Student: What is the target, and where does the binder sit?

Tutor: It is a putative restriction endonuclease domain-containing protein from Cyanophyceae. The site is an exposed strand, a neighbouring helix and nearby loops.

Student: Here is the target: MTVTTAKWTLEDYHRMIEVGLLYGRQVELLNGEVVEMPPEGPLHAQLSTDAADYLRSLLGEKALVRDAKPITIPETSSEPEPDLAIVQPLRQVYRTRHPYPENVFWVIEEGEH

And the starting minibinder, 67 residues long: MSKIEVLYIDLDEESGIYSYRIVTVDPETLEKTLDEPSRRIKVAPFDSPRDFLYYALEKGVEKLEEL

Here is the predicted structure of the unmutated complex.
């Protein structure tokens, strides 16, 4: 017998956030599933900061560097939080929604393997 | 439809083995790509994770200039 988990829509996920159900938990939505992220260590945190600083100095206003912020992927009911996302600099747009994949130039993921 | 470049940087300071990998993905599969476990496709022994980080970022920036 195989047990399947319920899939959450982006609307469900955003509702959970809005009403505070996920407060204090570091989670992301991956393919309809709410997944907890492991705590971040100091090396990873500092190197991500250094990478963001470097890219901001290089890219200026040509792109926006978002540090550990979500991307919304409607097609797969997902809202991951990559370490860095380099996106179109649509600052006003991102006040009401996260970047969609079409807004993203680059993603950077730092592993600790 | 624009593809998304994902730069993976693996910093295993205990072993001193650092690697990076650049993957081009369709927007629809980005979340699956970010969730994949294995990230190692190139190994370069460096004494400093910061020096390797900048090396990997420079490789990524070369592709960003195509924007």
């Amino acid at each position: 017998m195989t047990v399947t988990t319920a899939k959450w829509t982006l609307e469900d996920y955003h509702r959970m956030i809005e009403v505070g159900l996920l407060y204090g938990r570091q989670v992301e939505l991956l393919n309809g599933e709410v997944v907890e992220m492991p705590p971040e260590g100091p090396l990873h945190a500092q190197l991500s900061t250094d990478a963001a600083d470097y890219l901001r100095s290089l890219l200026g206003e040509k792109a926006l560097v978002r540090d550990a912020k979500p991307i919304t992927i409607p097609e797969t009911s997902s809202e991951p939080e990559p370490d860095l996302a380099i996106v179109q600099p649509l600052r006003q747009v991102y006040r009401t929604r996260h970047p969609y994949p079409e807004n993203v130039f680059w993603v950077i993921e730092e592993g600790e393997h | 439809m624009s593809k998304i470049e994902v730069l993976y940087i693996d910093l295993d300071e205990e072993s001193g083995i650092y690697s990076y990998r650049i993957v081009t993905v369709d927007p629809e599969t980005l979340e699956k790509t970010l969730d994949e476990p294995s990230r190692r496709i190139k190994v370069a022994p460096f004494d400093s994770p910061r020096d390797f980080l900048y090396y990997a970022l420079e490789k990524g920036v070369e592709k960003l200039e195509e924007l």

How are changes judged?

Tutor: Structures and outcomes alike come from computation, not measurement. Each mutant is built on the current lead and compared with it.

Student: Where does the binder's D10P+K63R mutant stand against the start?

Tutor: Behind it, in the prediction. D10, on the binder's first strand, lay against target H113, and helix residue K63 against target W106. The mutant has no reliable pose. Proline may disturb the strand, but the changes cannot be separated.

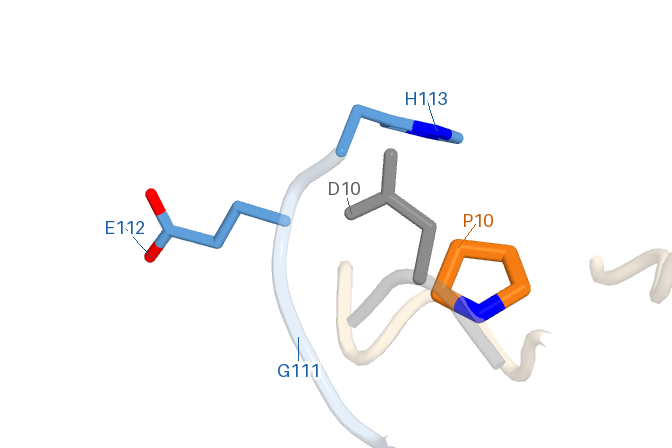
D10P near target G111, E112 and H113, with the old side chain gray, the new one orange and target residues blue. These views use one predicted model apiece and draw its polar contacts as dashes; the text follows the consensus of the predictions, so the two can differ.

Student: What does E5V+I17Y do to binding?

Tutor: Improvement, as modelled. Like the glutamate, V5 touches target W106 and hydrogen-bonds to target V107 through its backbone. Valine favors strands and plausibly suits that aromatic neighbour better. Position 17, on the second strand, makes no lasting target contact either way, though it could act indirectly. This becomes the current lead.

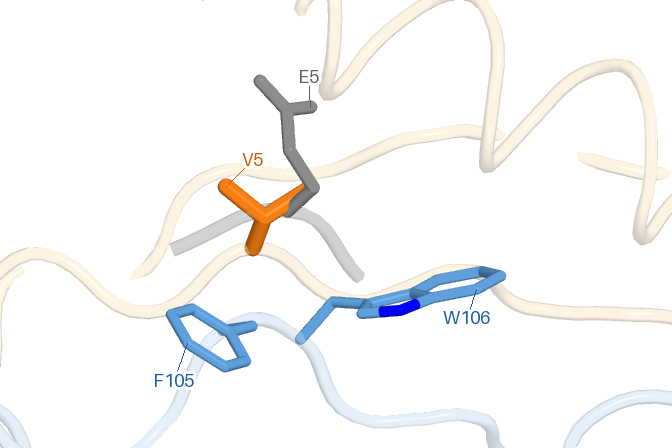
E5V beside target F105 and W106.

Student: Could I4A+I9V boost binding?

Tutor: No, it is predicted to reduce it. On the first strand, I4 nestled against target I73, P101 and V107, whereas alanine only grazes V104 and F105. V9 keeps the backbone bonds to target E109 and G111, so lost bulk at position 4 is the likelier cause.

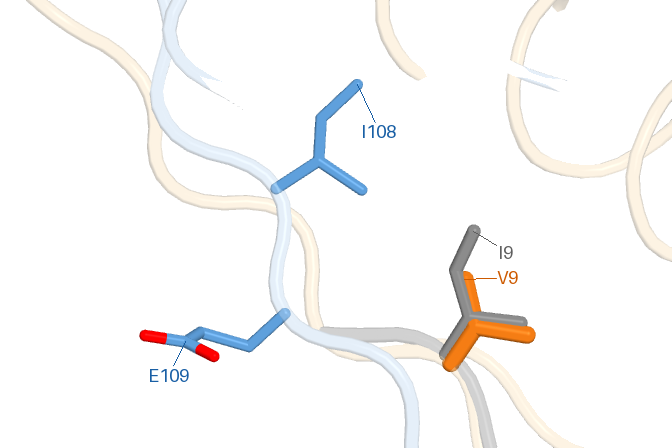
I9V beside target I108 and E109.

Student: Does E28Y+L57Y gain affinity?

Tutor: No, predicted affinity falls sharply, and no pose is dependable. Loop residue E28 touched target E75, while L57, on the helix, sat among target A51, Y54, L55 and I108. Tyrosine may be too large for that hollow.

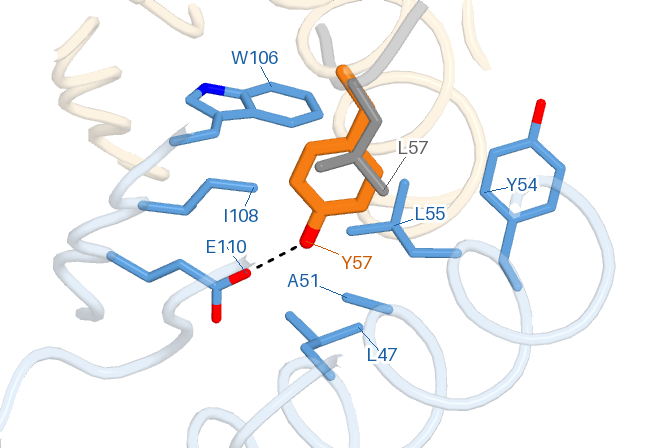
L57Y among target A51, Y54, L55 and I108.

Student: How does L53M+V61Y affect complex formation?

Tutor: It is predicted to be strongly favored. Both changes lie on the binder's helix. M53 keeps leucine's contacts with target L47 and A51 and adds D50. V61 reached only target W106, but tyrosine also covers L58 and L59. The longer side chains probably bury more nonpolar surface. This is now the current lead.

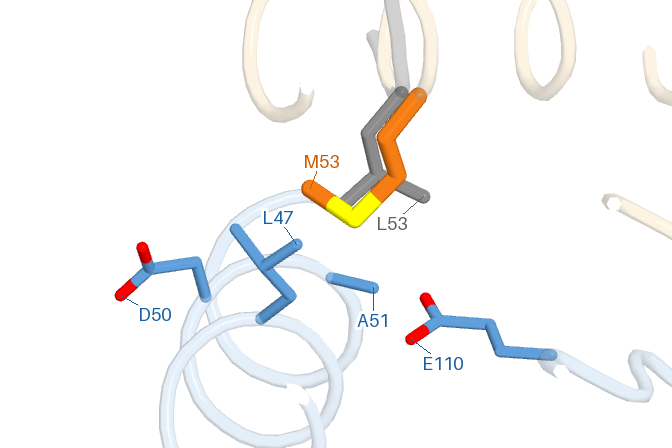
L53M beside target L47, D50 and A51.

Student: Is M1H+I9V a better binder?

Tutor: No, they are predicted to be on par, so the lead stays. The terminal residue loses its contact with target E102. V9 stops touching target E110 but retains its backbone bonds. Binder M53 also leaves the target helix, hinting that its contacts are dispensable.

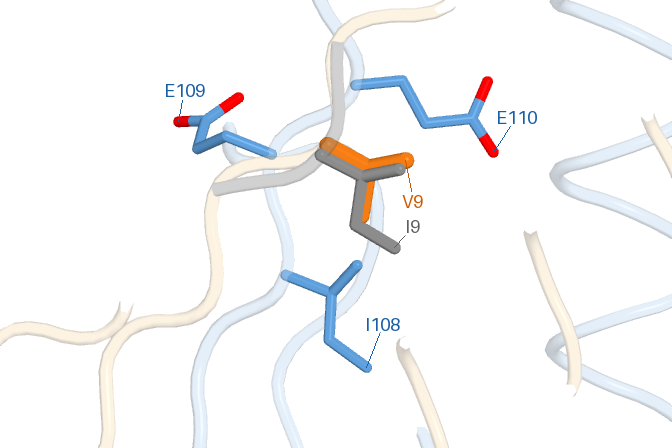
I9V beside target I108, E109 and E110.

Student: Where does I9L+E31L stand?

Tutor: Behind the current lead, as computed. L9 preserves isoleucine's contacts. On the third strand, E31 had no stable partner, while leucine meets target I73, T76 and S78. However, binder V6 loses target V107 and binder L57 loses target I108, so the new patch may come at the expense of central packing.

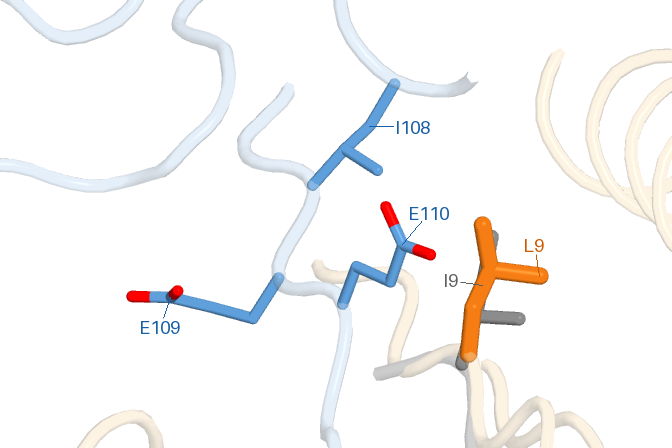
I9L beside target I108, E109 and E110.

Student: A verdict on L30Q+Y54E?

Tutor: Decline, and the predicted drop is large. Third-strand L30 rested on target I73 and P101; glutamine touches T76 instead. On the helix, the binder's Y54 met the target's own Y54, a contact glutamate keeps without an aromatic ring. Both changes put polar groups where nonpolar packing probably helped.

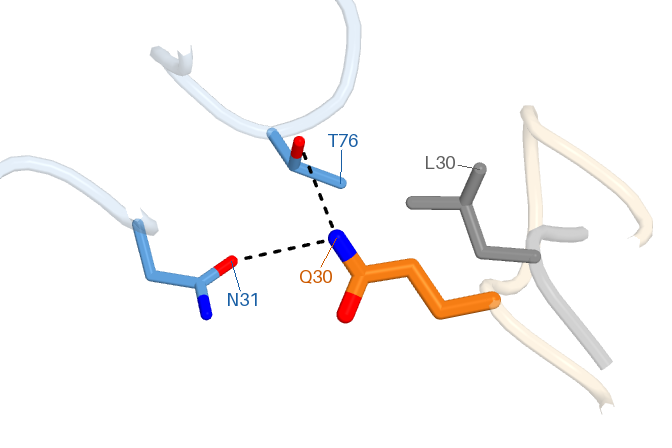
L30Q near target N31 and T76, with the old binder laid onto the new pose.

Student: Could I4Y+T29Y strengthen binding?

Tutor: No, it is expected to weaken it greatly. I4 touched target P101 and V104; tyrosine trades P101 for F105 and V107. Loop residue T29 had no regular contact, and its replacement just brushes target I73. Binder L30 loses P101 too, suggesting that the rings unsettle this corner.

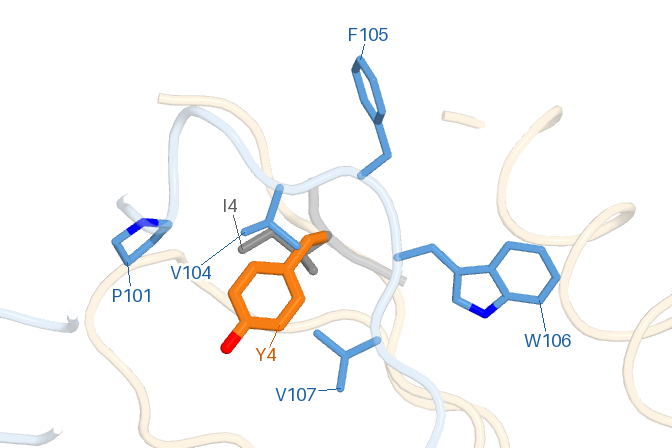
I4Y among target P101, V104, F105 and V107.

Student: Is L7Y+Y8A a gain in affinity?

Tutor: No, modelled affinity drops steeply. Midway along the first strand, L7 made backbone bonds to target V107 and E109 and leaned on I108, while Y8 lay against E109. Both replacements merely skim E109, so the strand pairing appears to loosen.

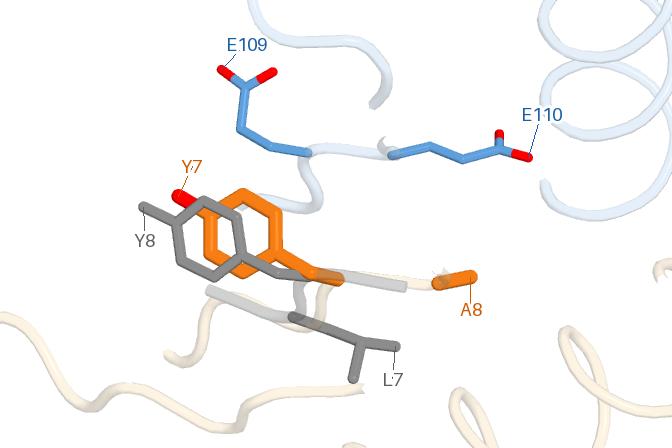
L7Y and Y8A near target E109 and E110, with the old binder laid onto the new pose.

Student: What does L30I+E58Y do to complex formation?

Tutor: It is predicted to be disfavored. Unlike leucine, I30 hardly reaches target I73 and misses P101, so shape may matter as well as hydrophobicity. On the helix, E58 grazed target Y54, and tyrosine finds no consistent partner.

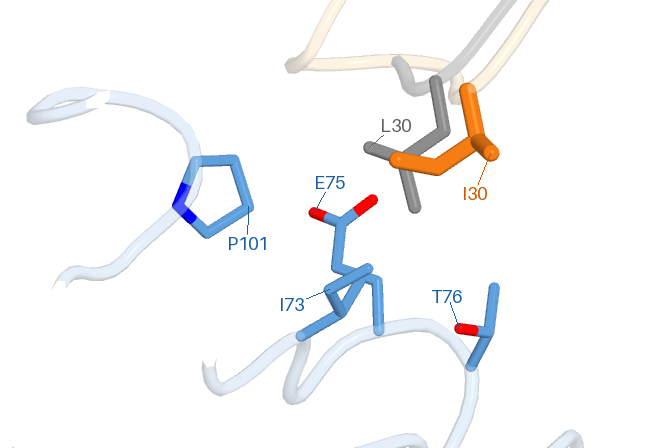
L30I near target I73, E75, T76 and P101.

Student: Does V5W+L7M make a better binder?

Tutor: No, a poorer one in the prediction. W5 still touches target W106 and bonds to V107, but loses the backbone bond to F105. M7 keeps its backbone bonds while shifting from target I108 to W106. These side chains may fit the paired strands less snugly.

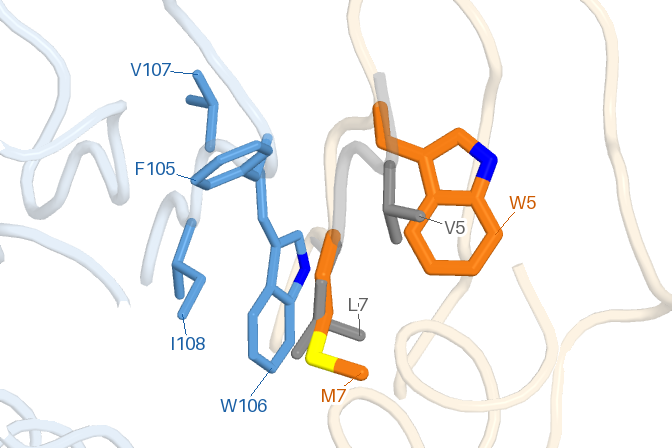
V5W and L7M along target F105, W106, V107 and I108.

Student: Where does K3I+L7R stand?

Tutor: Far behind, as modelled. Loop residue K3 skimmed target F105, whereas isoleucine contacts P101 and V104. R7 forms a salt bridge with target E109 and touches E112, but gives up I108 and its backbone bonds. Binder I4 now bonds to target F105 and V107, as V5 did, suggesting that the strand slips out of register.

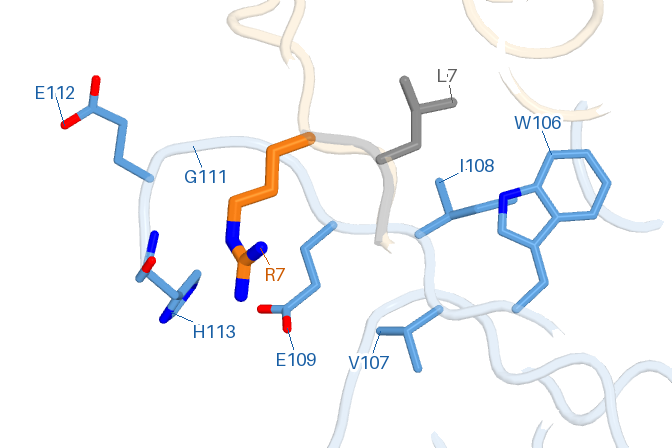
L7R near target V107, I108, E109 and E112.

Student: And I4V+V6K?

Tutor: Decline, predicted to be severe. The shorter V4 keeps target V104 but loses P101. K6 still touches target V107, bringing a charge toward a nonpolar neighbour. Binder Y61 also loses target L58. Either change could be responsible.

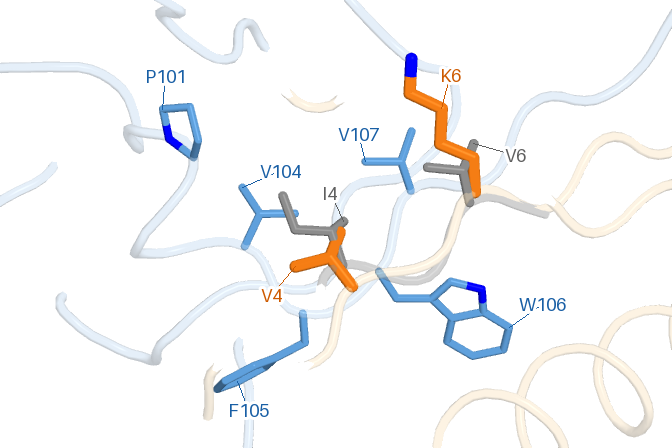
I4V and V6K near target P101, V104 and V107.

Student: Could L30E+L57V boost binding?

Tutor: No, the prediction is weaker binding. E30 abandons target I73 and P101 and sits near E75, where like charges probably repel. V57 keeps target Y54 and picks up L55, but no longer reaches A51 or I108.

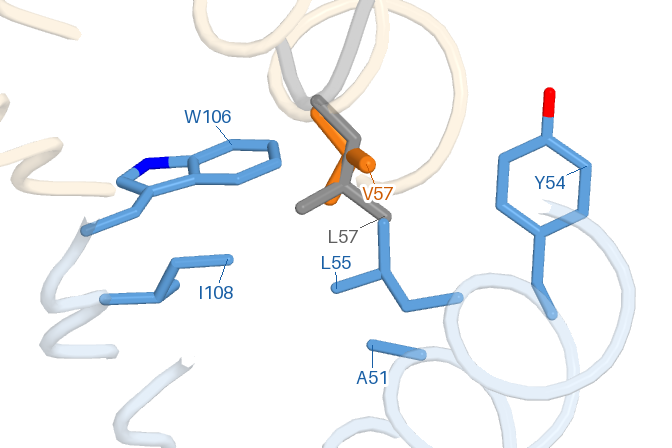
L57V among target A51, Y54, L55 and I108.

Student: Does I9N+L57W raise affinity?

Tutor: No, computed affinity is much lower, with no trustworthy pose. I9 paired with target E109 and G111, and L57 touched target A51, Y54 and I108. Asparagine suits strands less well, and tryptophan may overfill the hollow, as tyrosine might have.

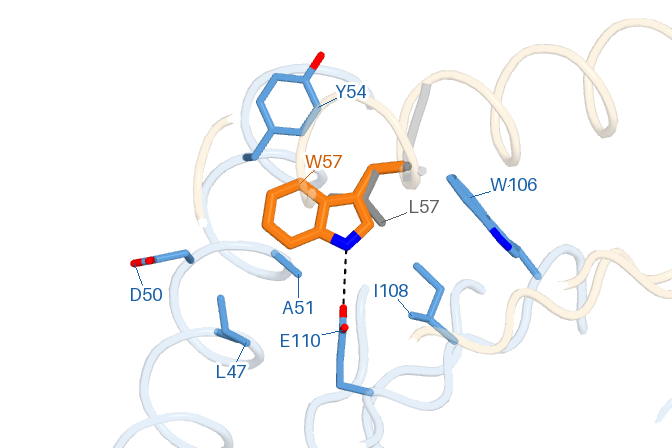
L57W among target A51, Y54, W106 and I108.

Student: Which design is best overall?

Tutor: The one carrying E5V+I17Y+L53M+V61Y, predicted to bind far better than the start, with a confidently modelled interface: MSKIVVLYIDLDEESGYYSYRIVTVDPETLEKTLDEPSRRIKVAPFDSPRDFMYYALEKGYEKLEEL

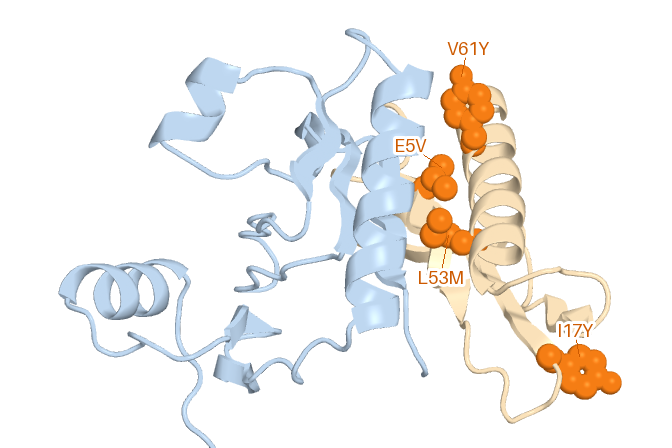
The whole final complex, target pale blue and binder pale orange, with side chains that differ from the start as orange spheres.

Student: What does this target want from a binder?

Tutor: The predictions favor a strand paired in register with target F105 through G111, using the backbones of binder positions 5, 7 and 9. Its side chains do best as medium-sized hydrophobics: isoleucine at 4, valine at 5 and 6, leucine at 7, and isoleucine or valine at 9. Binder L30 covers target I73 and P101.

On the binder's helix, they favor leucine at 57, between the target's helix and I108, and methionine at 53 together with tyrosine at 61, whose ring spans target L58, L59 and W106.

They argue against aromatics at 4, 7 and 57, shrinking 4 or 57, charges at 6 and 7, polar residues at 30, and possibly proline at 10. Changes came in pairs, so each single-position preference remains an inference.